The target is the crossover junction endodeoxyribonuclease RuvC from Caldanaerobacter subterraneus subsp. tengcongensis.

Target sequence: MRVLGIDPGIATLGYGVVEYKNNKFSPIVYGAITTDAGVDKAFRLYTLYKGLEDIIKLYRPEIVAIEELFYNKNSKTVITIGEVRGISILAAVNSGVKVYEYTPLQVKQAVVGYGRAEKQQVQQMVKVLLNLDEIPKPDDVADALAVAICHCHSNNMLERLGYGR

Starting nanobody (VHH), numbered sequentially along the chain: QWQLVESGGGLVQAGGSLRLSCTASGFTFSVYLMGWYRQTAGNEREWVAFIHTDGKTAYADSVKGRFTISRDNAKNTVYLQMNSLKPEDTAVYYCAAVNLGLGGGFHWGQGTPVTVSS

Here is the predicted structure of the unmutated complex.
């Protein structure tokens, strides 16, 4: 089972492909797609879309996991994150890959073991759970891996496999 | 039944040492990631140390160099050796087992209190 986790951001989009096999998590690939603030937003969004499409084609995840967003519609930063989320979902759907969404609380509970974990605790536990030598950088990468791990611990994964019909 | 039982907590002077134990039953201990958390009154539980199935360890920055986690798969037991204890190490310490995979999550012991007096 391969899961692509996404941490959406216009300047930095974090991604991580995690494989669950034989009761172990293995990182397949992880990194960030970056865009320059001096480039028009439409072309920045296009760059992110094409980068995600390439990752899906190359690493063939079975699903995409994205963190849910609570936002104030009057906030310009939150609107831009929503736009990146939109093109990320579209890249998955256009590639025939199902999308699952998880709240920050669900991600923290699944990765750290409690819902009010700090960001640094989530990142440290990503290192532990994936048996990595270092915490992935930039922070957006560790956050993307956390969302992928969350899916592997979720009831949505059980339902996808037809378990407990 | 899954069961985690912590022991070895108590009162100790600053600069002293304690060794916590956590004995597991009801599951195949050797294939689980094991760890220790701690919680102070009025605060959230925080991560302290983990030990992987292959013996690789990880520590919170606040305890690095002072605490050592180890496991004995033959006894189904994980240990936390706590040296150079400080008053800020005062907490209830919880053993955790992480079930990696489908429908998995964290399993907790009931906790063992540790008090470090100045």
């Amino acid at each position: 089972m391969r899961v692509l986790g996404i941490d959406p951001g216009i300047a930095t989009l974090g991604y991580g492909v995690v494989e669950y096999k034989n009761n172990k998590f293995s990182p397949i690939v992880y990194g960030a797609i970056t865009t320059d603030a001096g480039v028009d937003k439409a072309f920045r969004l296009y760059t992110l879309y094409k980068g995600l499409e390439d990752i899906i084609k190359l690493y063939r995840p079975e699903i995409v996991a994205i963190e849910e967003l609570f936002y104030n519609k009057n906030s310009k930063t939150v609107i831009t994150i929503g736009e990146v989320r939109g093109i990320s979902i579209l890249a998955a759907v256009n590639s025939g890959v199902k999308v699952y969404e998880y709240t920050p609380l669900q991600v923290k509970q699944a990765v750290v073991g409690y819902g009010r974990a700090e960001k640094q605790q989530v990142q440290q536990m990503v290192k532990v759970l994936l048996n990595l030598d270092e915490i992935p950088k930039p922070d957006d990468v560790a956050d993307a891996l956390a969302v992928a791990i969350c899916h592997c611990h979720s009831n949505n994964m059980l339902e996808r496999l037809g378990y407990g019909r | 039944q899954w069961q985690l039982v912590e022991s070895g907590g108590g009162l100790v002077q600053a600069g002293g040492s304690l060794r916590l134990s956590c004995t597991a039953s009801g599951f195949t201990f050797s294939v689980y990631l094991m760890g220790w958390y701690r919680q102070t009154a009025g605060n959230e539980r925080e991560w302290v140390a983990f030990i992987h199935t292959d013996g690789k360890t990880a520590y919170a920055d606040s305890v690095k160099g002072r605490f050592t986690i180890s496991r004995d798969n033959a006894k189904n037991t994980v240990y936390l050796q706590m040296n150079s204890l400080k008053p800020e190490d005062t907490a209830v310490y919880y053993c955790a087992a992480v079930n990696l995979g489908l429908g998995g999550g964290f399993h907790w012991g009931q906790g063992t209190p540790v008090t470090v007096s100045s």

All structures and binding outcomes described here are computational predictions, not measurements.

## Mutant 1: L102P/F106W

Both swaps fall in the binder's CDR3, where Leu102 rests against target Tyr20 and Phe106 covers target Val111, Val112 and Gly113. The L102P/F106W mutant is predicted to bind more strongly than the starting design, and it becomes the incumbent, the design on which further swaps are made.

Pro102 keeps the Tyr20 contact, while Trp106 stays against Val112 and Gly113 and adds a hydrogen bond to the backbone of target Ala110. Nearby, binder Leu100 gains contacts with target Leu129 and His153. Tryptophan offers a ring NH that phenylalanine lacks, and proline may stiffen the loop, but the gain cannot be assigned to either swap alone.

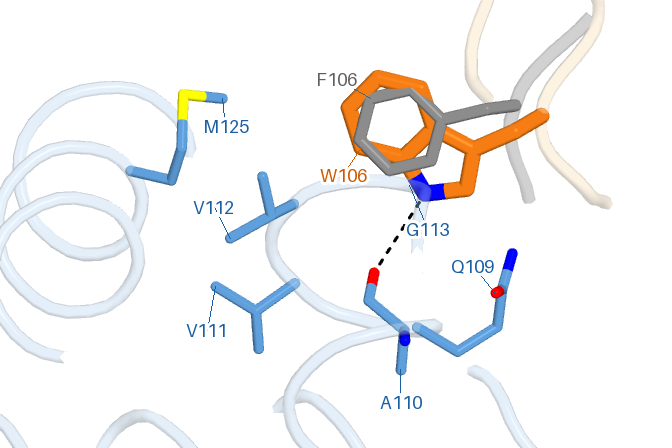
F106W beside target residues Gln109 to Gly113 and Met125, with the old side chain in gray, the new one in orange and the target's residues in blue. In every panel, a dashed line is a polar contact in that particular model; a bond that most other predictions lack is treated as absent in the text.

## Mutant 2: L100V/P102R

In CDR3, Leu100 lies against target Leu129 and His153, sharing a backbone hydrogen bond with the latter, and Pro102 meets target Tyr20. When binding is modelled for L100V/P102R, the result is a loss relative to the incumbent.

Val100 touches target Phe25 and Leu129 but gives up His153, and Arg102 only grazes Tyr20 and its surroundings. The shorter reach of valine may be responsible, or the exchange of a compact ring for a flexible, charged chain.

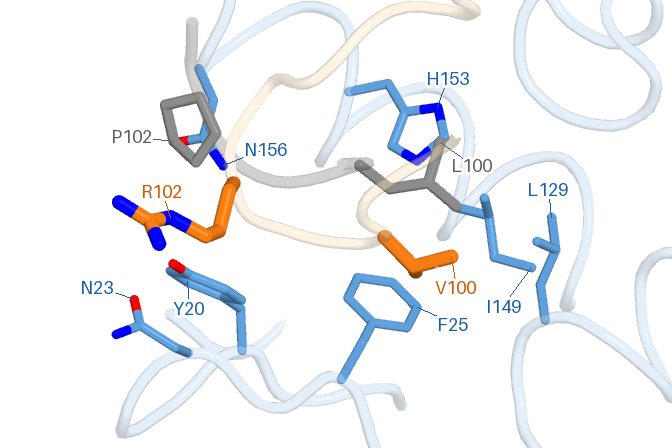
L100V/P102R with target residues including Tyr20, Phe25, Leu129 and His153.

## Mutant 3: G101D/W106V

Gly101 of CDR3 sits at the edge of contact with target Tyr20, Cys152 and His153, while Trp106 bonds to target Ala110 and covers Val112 and Gly113. Carrying G101D/W106V, the binder forms a predicted interaction far weaker than the incumbent's.

The mutant cannot be placed reliably on the target, so any explanation rests on chemistry. Valine has neither the broad surface nor the side-chain donor of tryptophan, and aspartate adds charge and restricts a flexible backbone. Either could contribute.

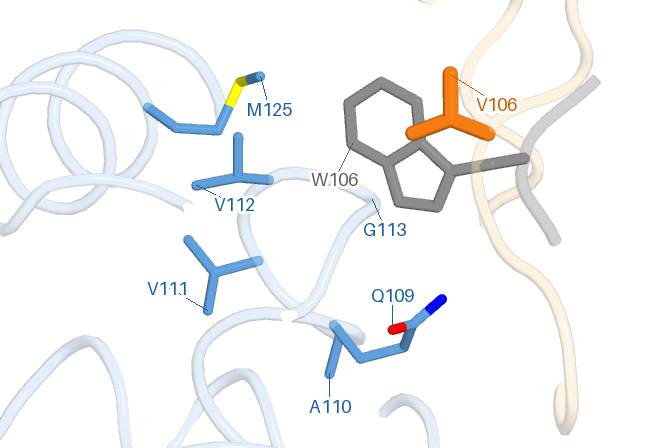
The W106V swap with target residues Gln109 to Gly113 and Met125.

## Mutant 4: F50Y

Phe50 in CDR2 presses against the nonpolar side chains of target Met125 and Val128. Computed against the incumbent, F50Y comes out negative for binding.

Tyr50 reaches the same residues, but binder His52 loses its hydrogen bond to the Val128 backbone and its contact with target Leu129. Binder Leu100 also loses its bond to target His153. The added hydroxyl probably suits this greasy patch poorly, and accommodating it may shift the neighbors.

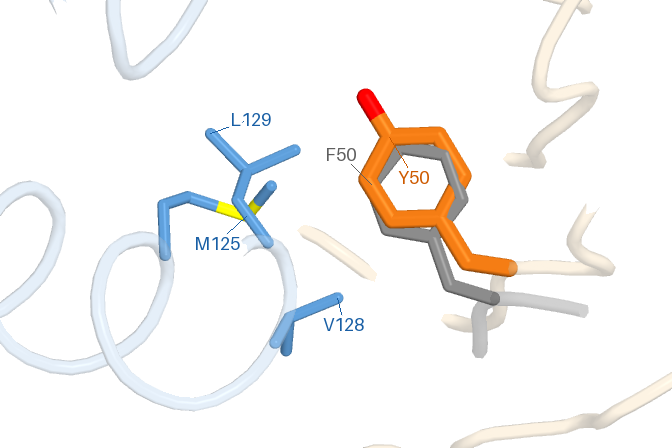
F50Y with target Met125, Val128 and Leu129.

## Mutant 5: H52K/D54G

In CDR2, His52 bonds to the backbone of target Val128 and touches Leu129 and Asn131, while Asp54 forms a salt bridge with target Lys24. The predicted effect of H52K/D54G on binding is unfavorable, and the incumbent stays.

No dependable bound arrangement emerges. Glycine cannot form the salt bridge, and lysine replaces a fitted ring with a positive charge in the region of Lys24. Both are plausible costs, which this pairing does not separate.

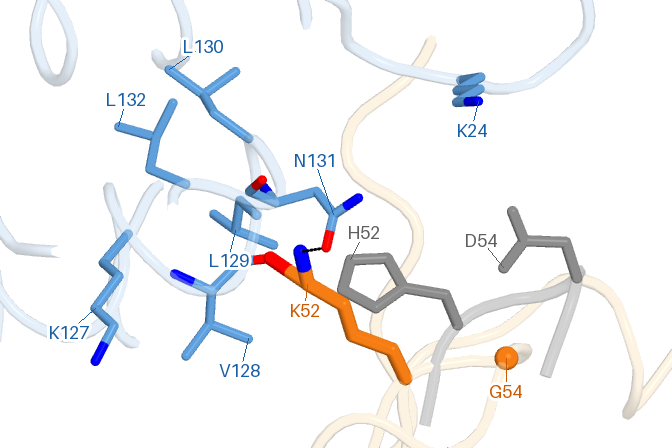
H52K/D54G with target Lys24 and residues Lys127 to Leu132.

## Mutant 6: L100M

This swap changes only Leu100, the CDR3 residue lying against target Leu129 and His153. With L100M in place, the binder is expected to roughly match the incumbent, so leucine is retained.

Met100 contacts target Phe25, Leu129 and His153, though without the backbone hydrogen bond. The site appears to accept another nonpolar side chain of similar size.

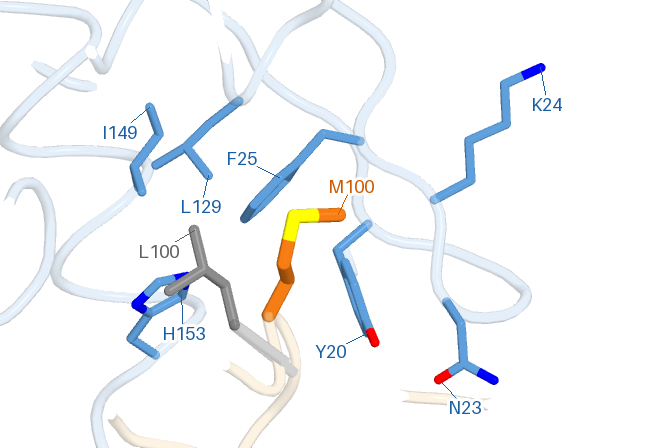
L100M with target residues including Phe25, Leu129, Ile149 and His153.

## Mutant 7: D54I

Asp54, the CDR2 partner of target Lys24, now changes while binder His52 stays in place. The D54I mutant is predicted to bind far less strongly than the incumbent.

Its position on the target is too uncertain for new contacts to be read. The single swap does suggest that Asp54 matters in itself, probably because a branched hydrocarbon cannot replace a carboxylate among charged and polar partners.

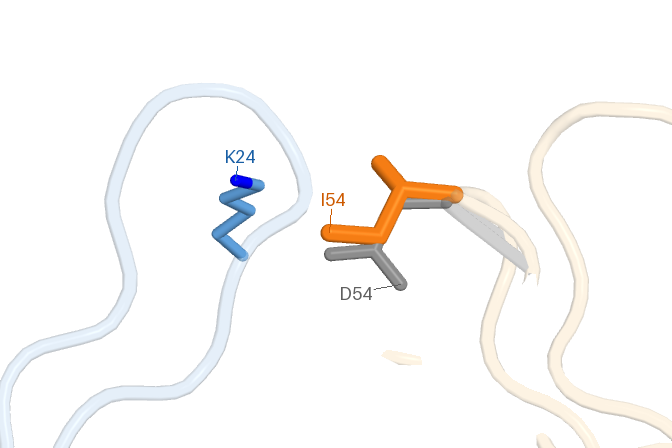
D54I laid onto the incumbent's pose, with target Lys24.

## Mutant 8: N99K

Asn99 in CDR3 makes only glancing contact with target Tyr20 and His153. For N99K, the modelled result is a gain in binding over the incumbent, and the swap is carried forward with L102P/F106W.

Lys99 merely brushes His153. Binder Leu100 loses its contact and backbone bond with that residue, and binder His52 loses its contact with target Leu129. The contacts do not explain this gain, though they suggest that the His153 bond is dispensable.

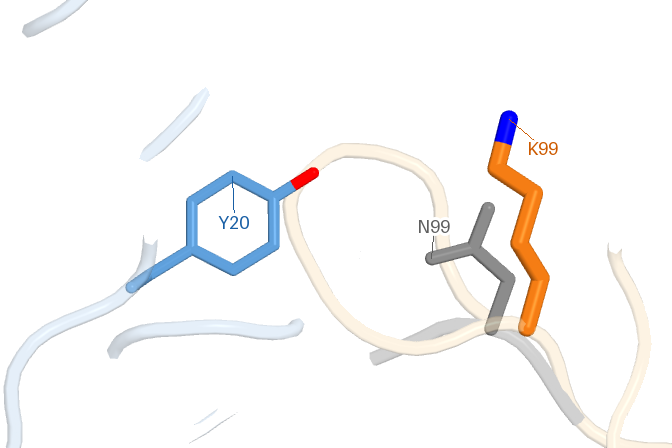
N99K with target Tyr20.

## Mutant 9: W106R

In the new incumbent, Trp106 of CDR3 bonds to the target's Ala110 backbone and lies across Val111, Val112, Gly113 and Met125. Carrying W106R, the binder forms an interaction computed to be weaker than the incumbent's.

The nanobody adopts a different pose, with Arg106 in a salt bridge to target Asp36. A charged side chain seems ill suited to the largely nonpolar site that tryptophan fills, and the new ion pair apparently does not compensate.

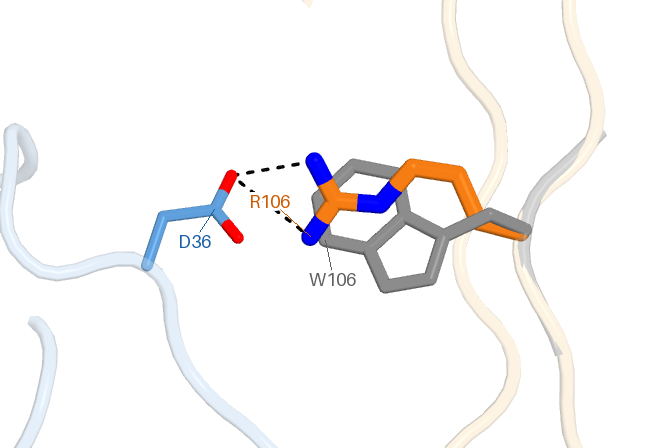
W106R with target Asp36, the earlier binder laid onto the mutant's pose.

## Mutant 10: G101L

Gly101 in CDR3 skims target Tyr20, Phe25, Cys152 and His153. Set against the incumbent, G101L has a negative computed outcome for binding.

Despite its bulk, Leu101 makes only faint contact with Phe25, Cys152 and His153. Some contacts appear elsewhere, but binder Trp47 loses target Met125. Glycine may permit a loop shape that a larger residue disturbs.

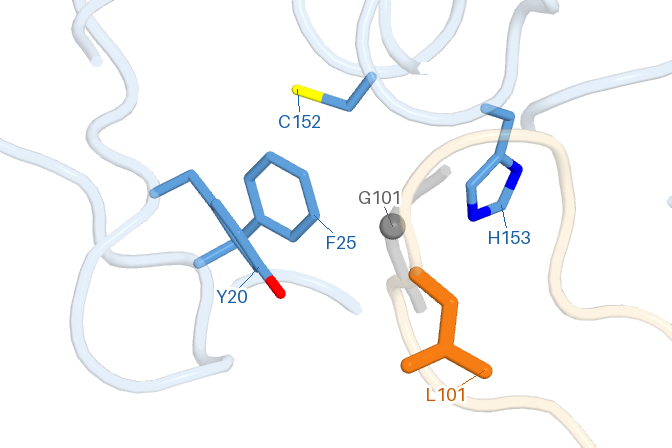
G101L with target Tyr20, Phe25, Cys152 and His153.

## Mutant 11: W106I

Isoleucine replaces the CDR3 tryptophan that spans target Ala110 to Gly113 and reaches Met125. Relative to the incumbent, the predicted effect of W106I on binding is strongly unfavorable.

The prediction settles on no trustworthy complex. Since isoleucine is itself hydrophobic, that property alone seems insufficient here. The site probably rewards the flat ring, its hydrogen bond, or both.

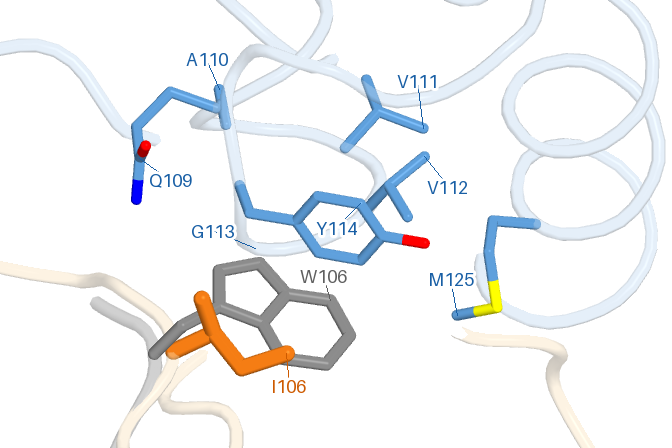
W106I laid onto the incumbent's pose, with target residues Gln109 to Tyr114 and Met125.

## Mutant 12: A58H

Ala58 in CDR2 has only a light contact with target Val128. With A58H in place, the binder is predicted to outperform the incumbent by a wide margin, and this mutant takes over as the incumbent.

His58 lies against target Lys127, Val128 and Asn131 and hydrogen-bonds to Lys127 and Asn131. In the binder's framework, Trp47 gains hydrogen bonds to target Gln121 and Gln124, and Tyr37 gains contact with target Val112. The imidazole likely fills space that alanine leaves empty, supplying polar atoms where the target can use them and helping the framework to seat.

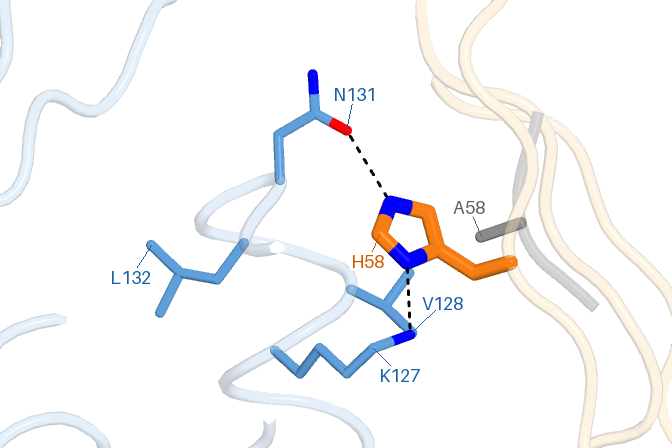
A58H with target Lys127, Val128, Asn131 and Leu132.

## Mutant 13: F50I/L100H

Phe50 of CDR2 covers target Met125 and Val128, while Leu100 of CDR3 now touches target Phe25 and Leu129 and bonds through its backbone to Tyr20. In the prediction, F50I/L100H binds far less strongly than the incumbent.

Both new residues keep those partners, and His100 even adds a bond to the Leu129 backbone. However, binder Leu33 loses Leu129, and binder Trp47 loses its hold on target Gln121. Removing the ring at 50 or placing a polar group at 100 may unsettle the wider interface.

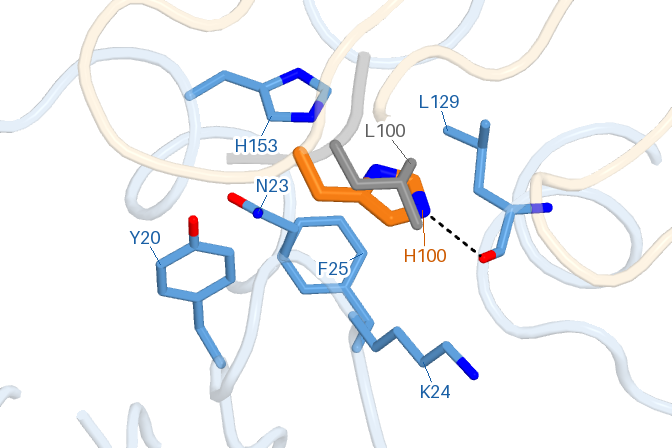
The L100H swap with target residues including Tyr20, Phe25, Leu129 and His153.

## Mutant 14: F50Y with His58

Tyrosine again replaces binder Phe50 over target Met125 and Val128, this time with Lys99 and His58 in the binder. The modelled result for F50Y is a large loss of binding relative to the incumbent.

Tyr50 keeps the local contacts, but framework Arg45 and Trp47 lose their backbone hydrogen bonds to target Gln121. In both backgrounds, then, the hydroxyl seems to exact its cost elsewhere in the interface.

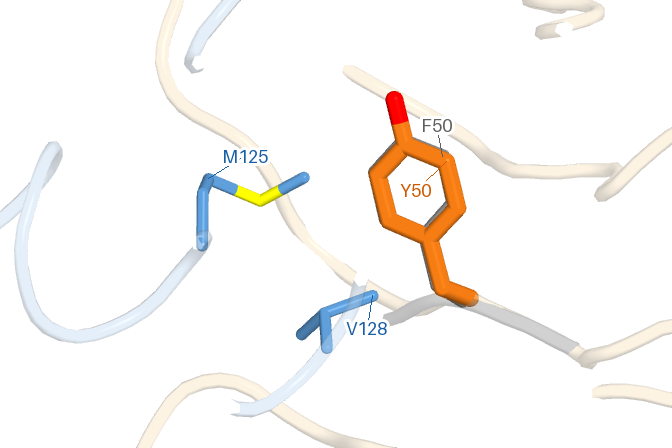
F50Y with target Met125 and Val128.

## Mutant 15: H58N

His58 in CDR2 bonds to target Lys127 and Asn131 and leans on Val128. Carrying H58N, the binder is expected to form a much weaker interaction than the incumbent does.

Asn58 retains only the Val128 contact. Binder Trp47 also loses target Gln121, and binder Leu33 loses target Leu129. Asparagine can form hydrogen bonds, but like alanine it apparently lacks the reach and shape that this site calls for.

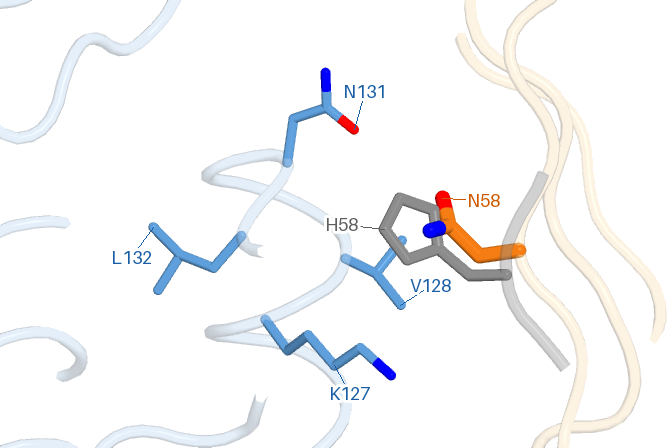
H58N with target Lys127, Val128, Asn131 and Leu132.

## Mutant 16: W106I with His58

With His58 present in the binder, Trp106 still bonds to target Ala110 and covers Val111 to Gly113 and Met125. Computed against the incumbent, W106I is strongly negative for binding.

This time the contacts can be read. Ile106 touches Val112 and Gly113 but loses Ala110, Val111 and Met125, and binder Trp47 loses target Gln121. The added CDR2 contacts seemingly cannot make up for a smaller side chain at 106.

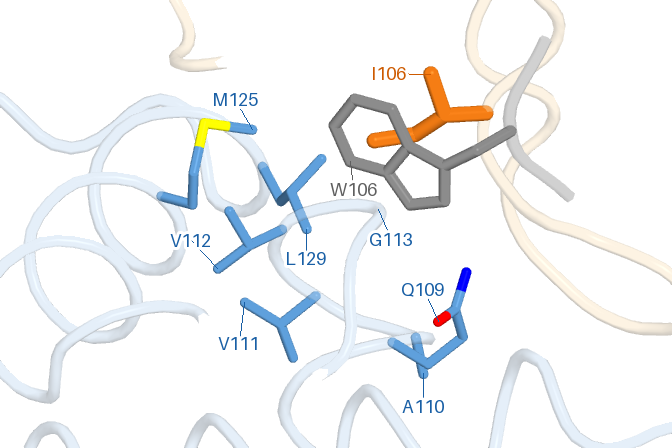
W106I with target residues Gln109 to Gly113, Met125 and Leu129.

## The resulting design

The best design overall is mutant 12, which carries A58H/N99K/L102P/F106W. It has a confidently modelled interface and is predicted to bind far more strongly than the starting nanobody.

Final sequence: QWQLVESGGGLVQAGGSLRLSCTASGFTFSVYLMGWYRQTAGNEREWVAFIHTDGKTHYADSVKGRFTISRDNAKNTVYLQMNSLKPEDTAVYYCAAVKLGPGGGWHWGQGTPVTVSS

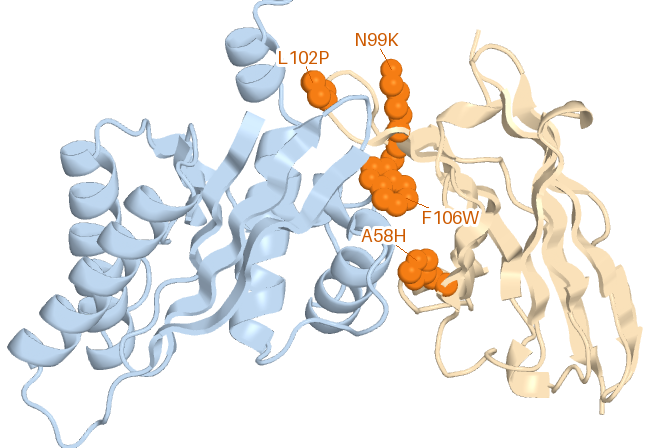
The whole final complex, with the target in pale blue, the binder in pale orange and the side chains that differ from the start as orange spheres.

## What RuvC asks of a binder

The predictions favor a binder that covers the target's nonpolar Met125, Val128 and Leu129 and makes hydrogen bonds around them. Binder Trp47, Phe50 and Leu33 provide the cover. At the rim, the favored CDR2 residues are histidine at 58, reaching target Lys127 and Asn131, and aspartate at 54, which pairs with target Lys24 or Asn131 depending on the structure. Binder His52 and Lys56 add polar contacts, and framework Tyr37, Glu44, Arg45 and Trp108 engage the target stretch from Val112 to Arg116, although none of these is tested alone.

In CDR3, the predictions favor tryptophan at 106, with its broad ring and its bond to the target's Ala110 backbone, along with leucine or methionine at 100 and glycine at 101. Pro102 lies against target Tyr20, Met157, Leu158 and Leu161, but its own contribution is not isolated, and binder Lys99 is favored for reasons the contacts do not reveal.

The swaps to avoid, on these predictions, are a smaller aliphatic or a charged residue at 106, a hydroxyl on the ring at 50, a hydrocarbon in place of the carboxylate at 54, added bulk at 101 and a shorter side chain at 58.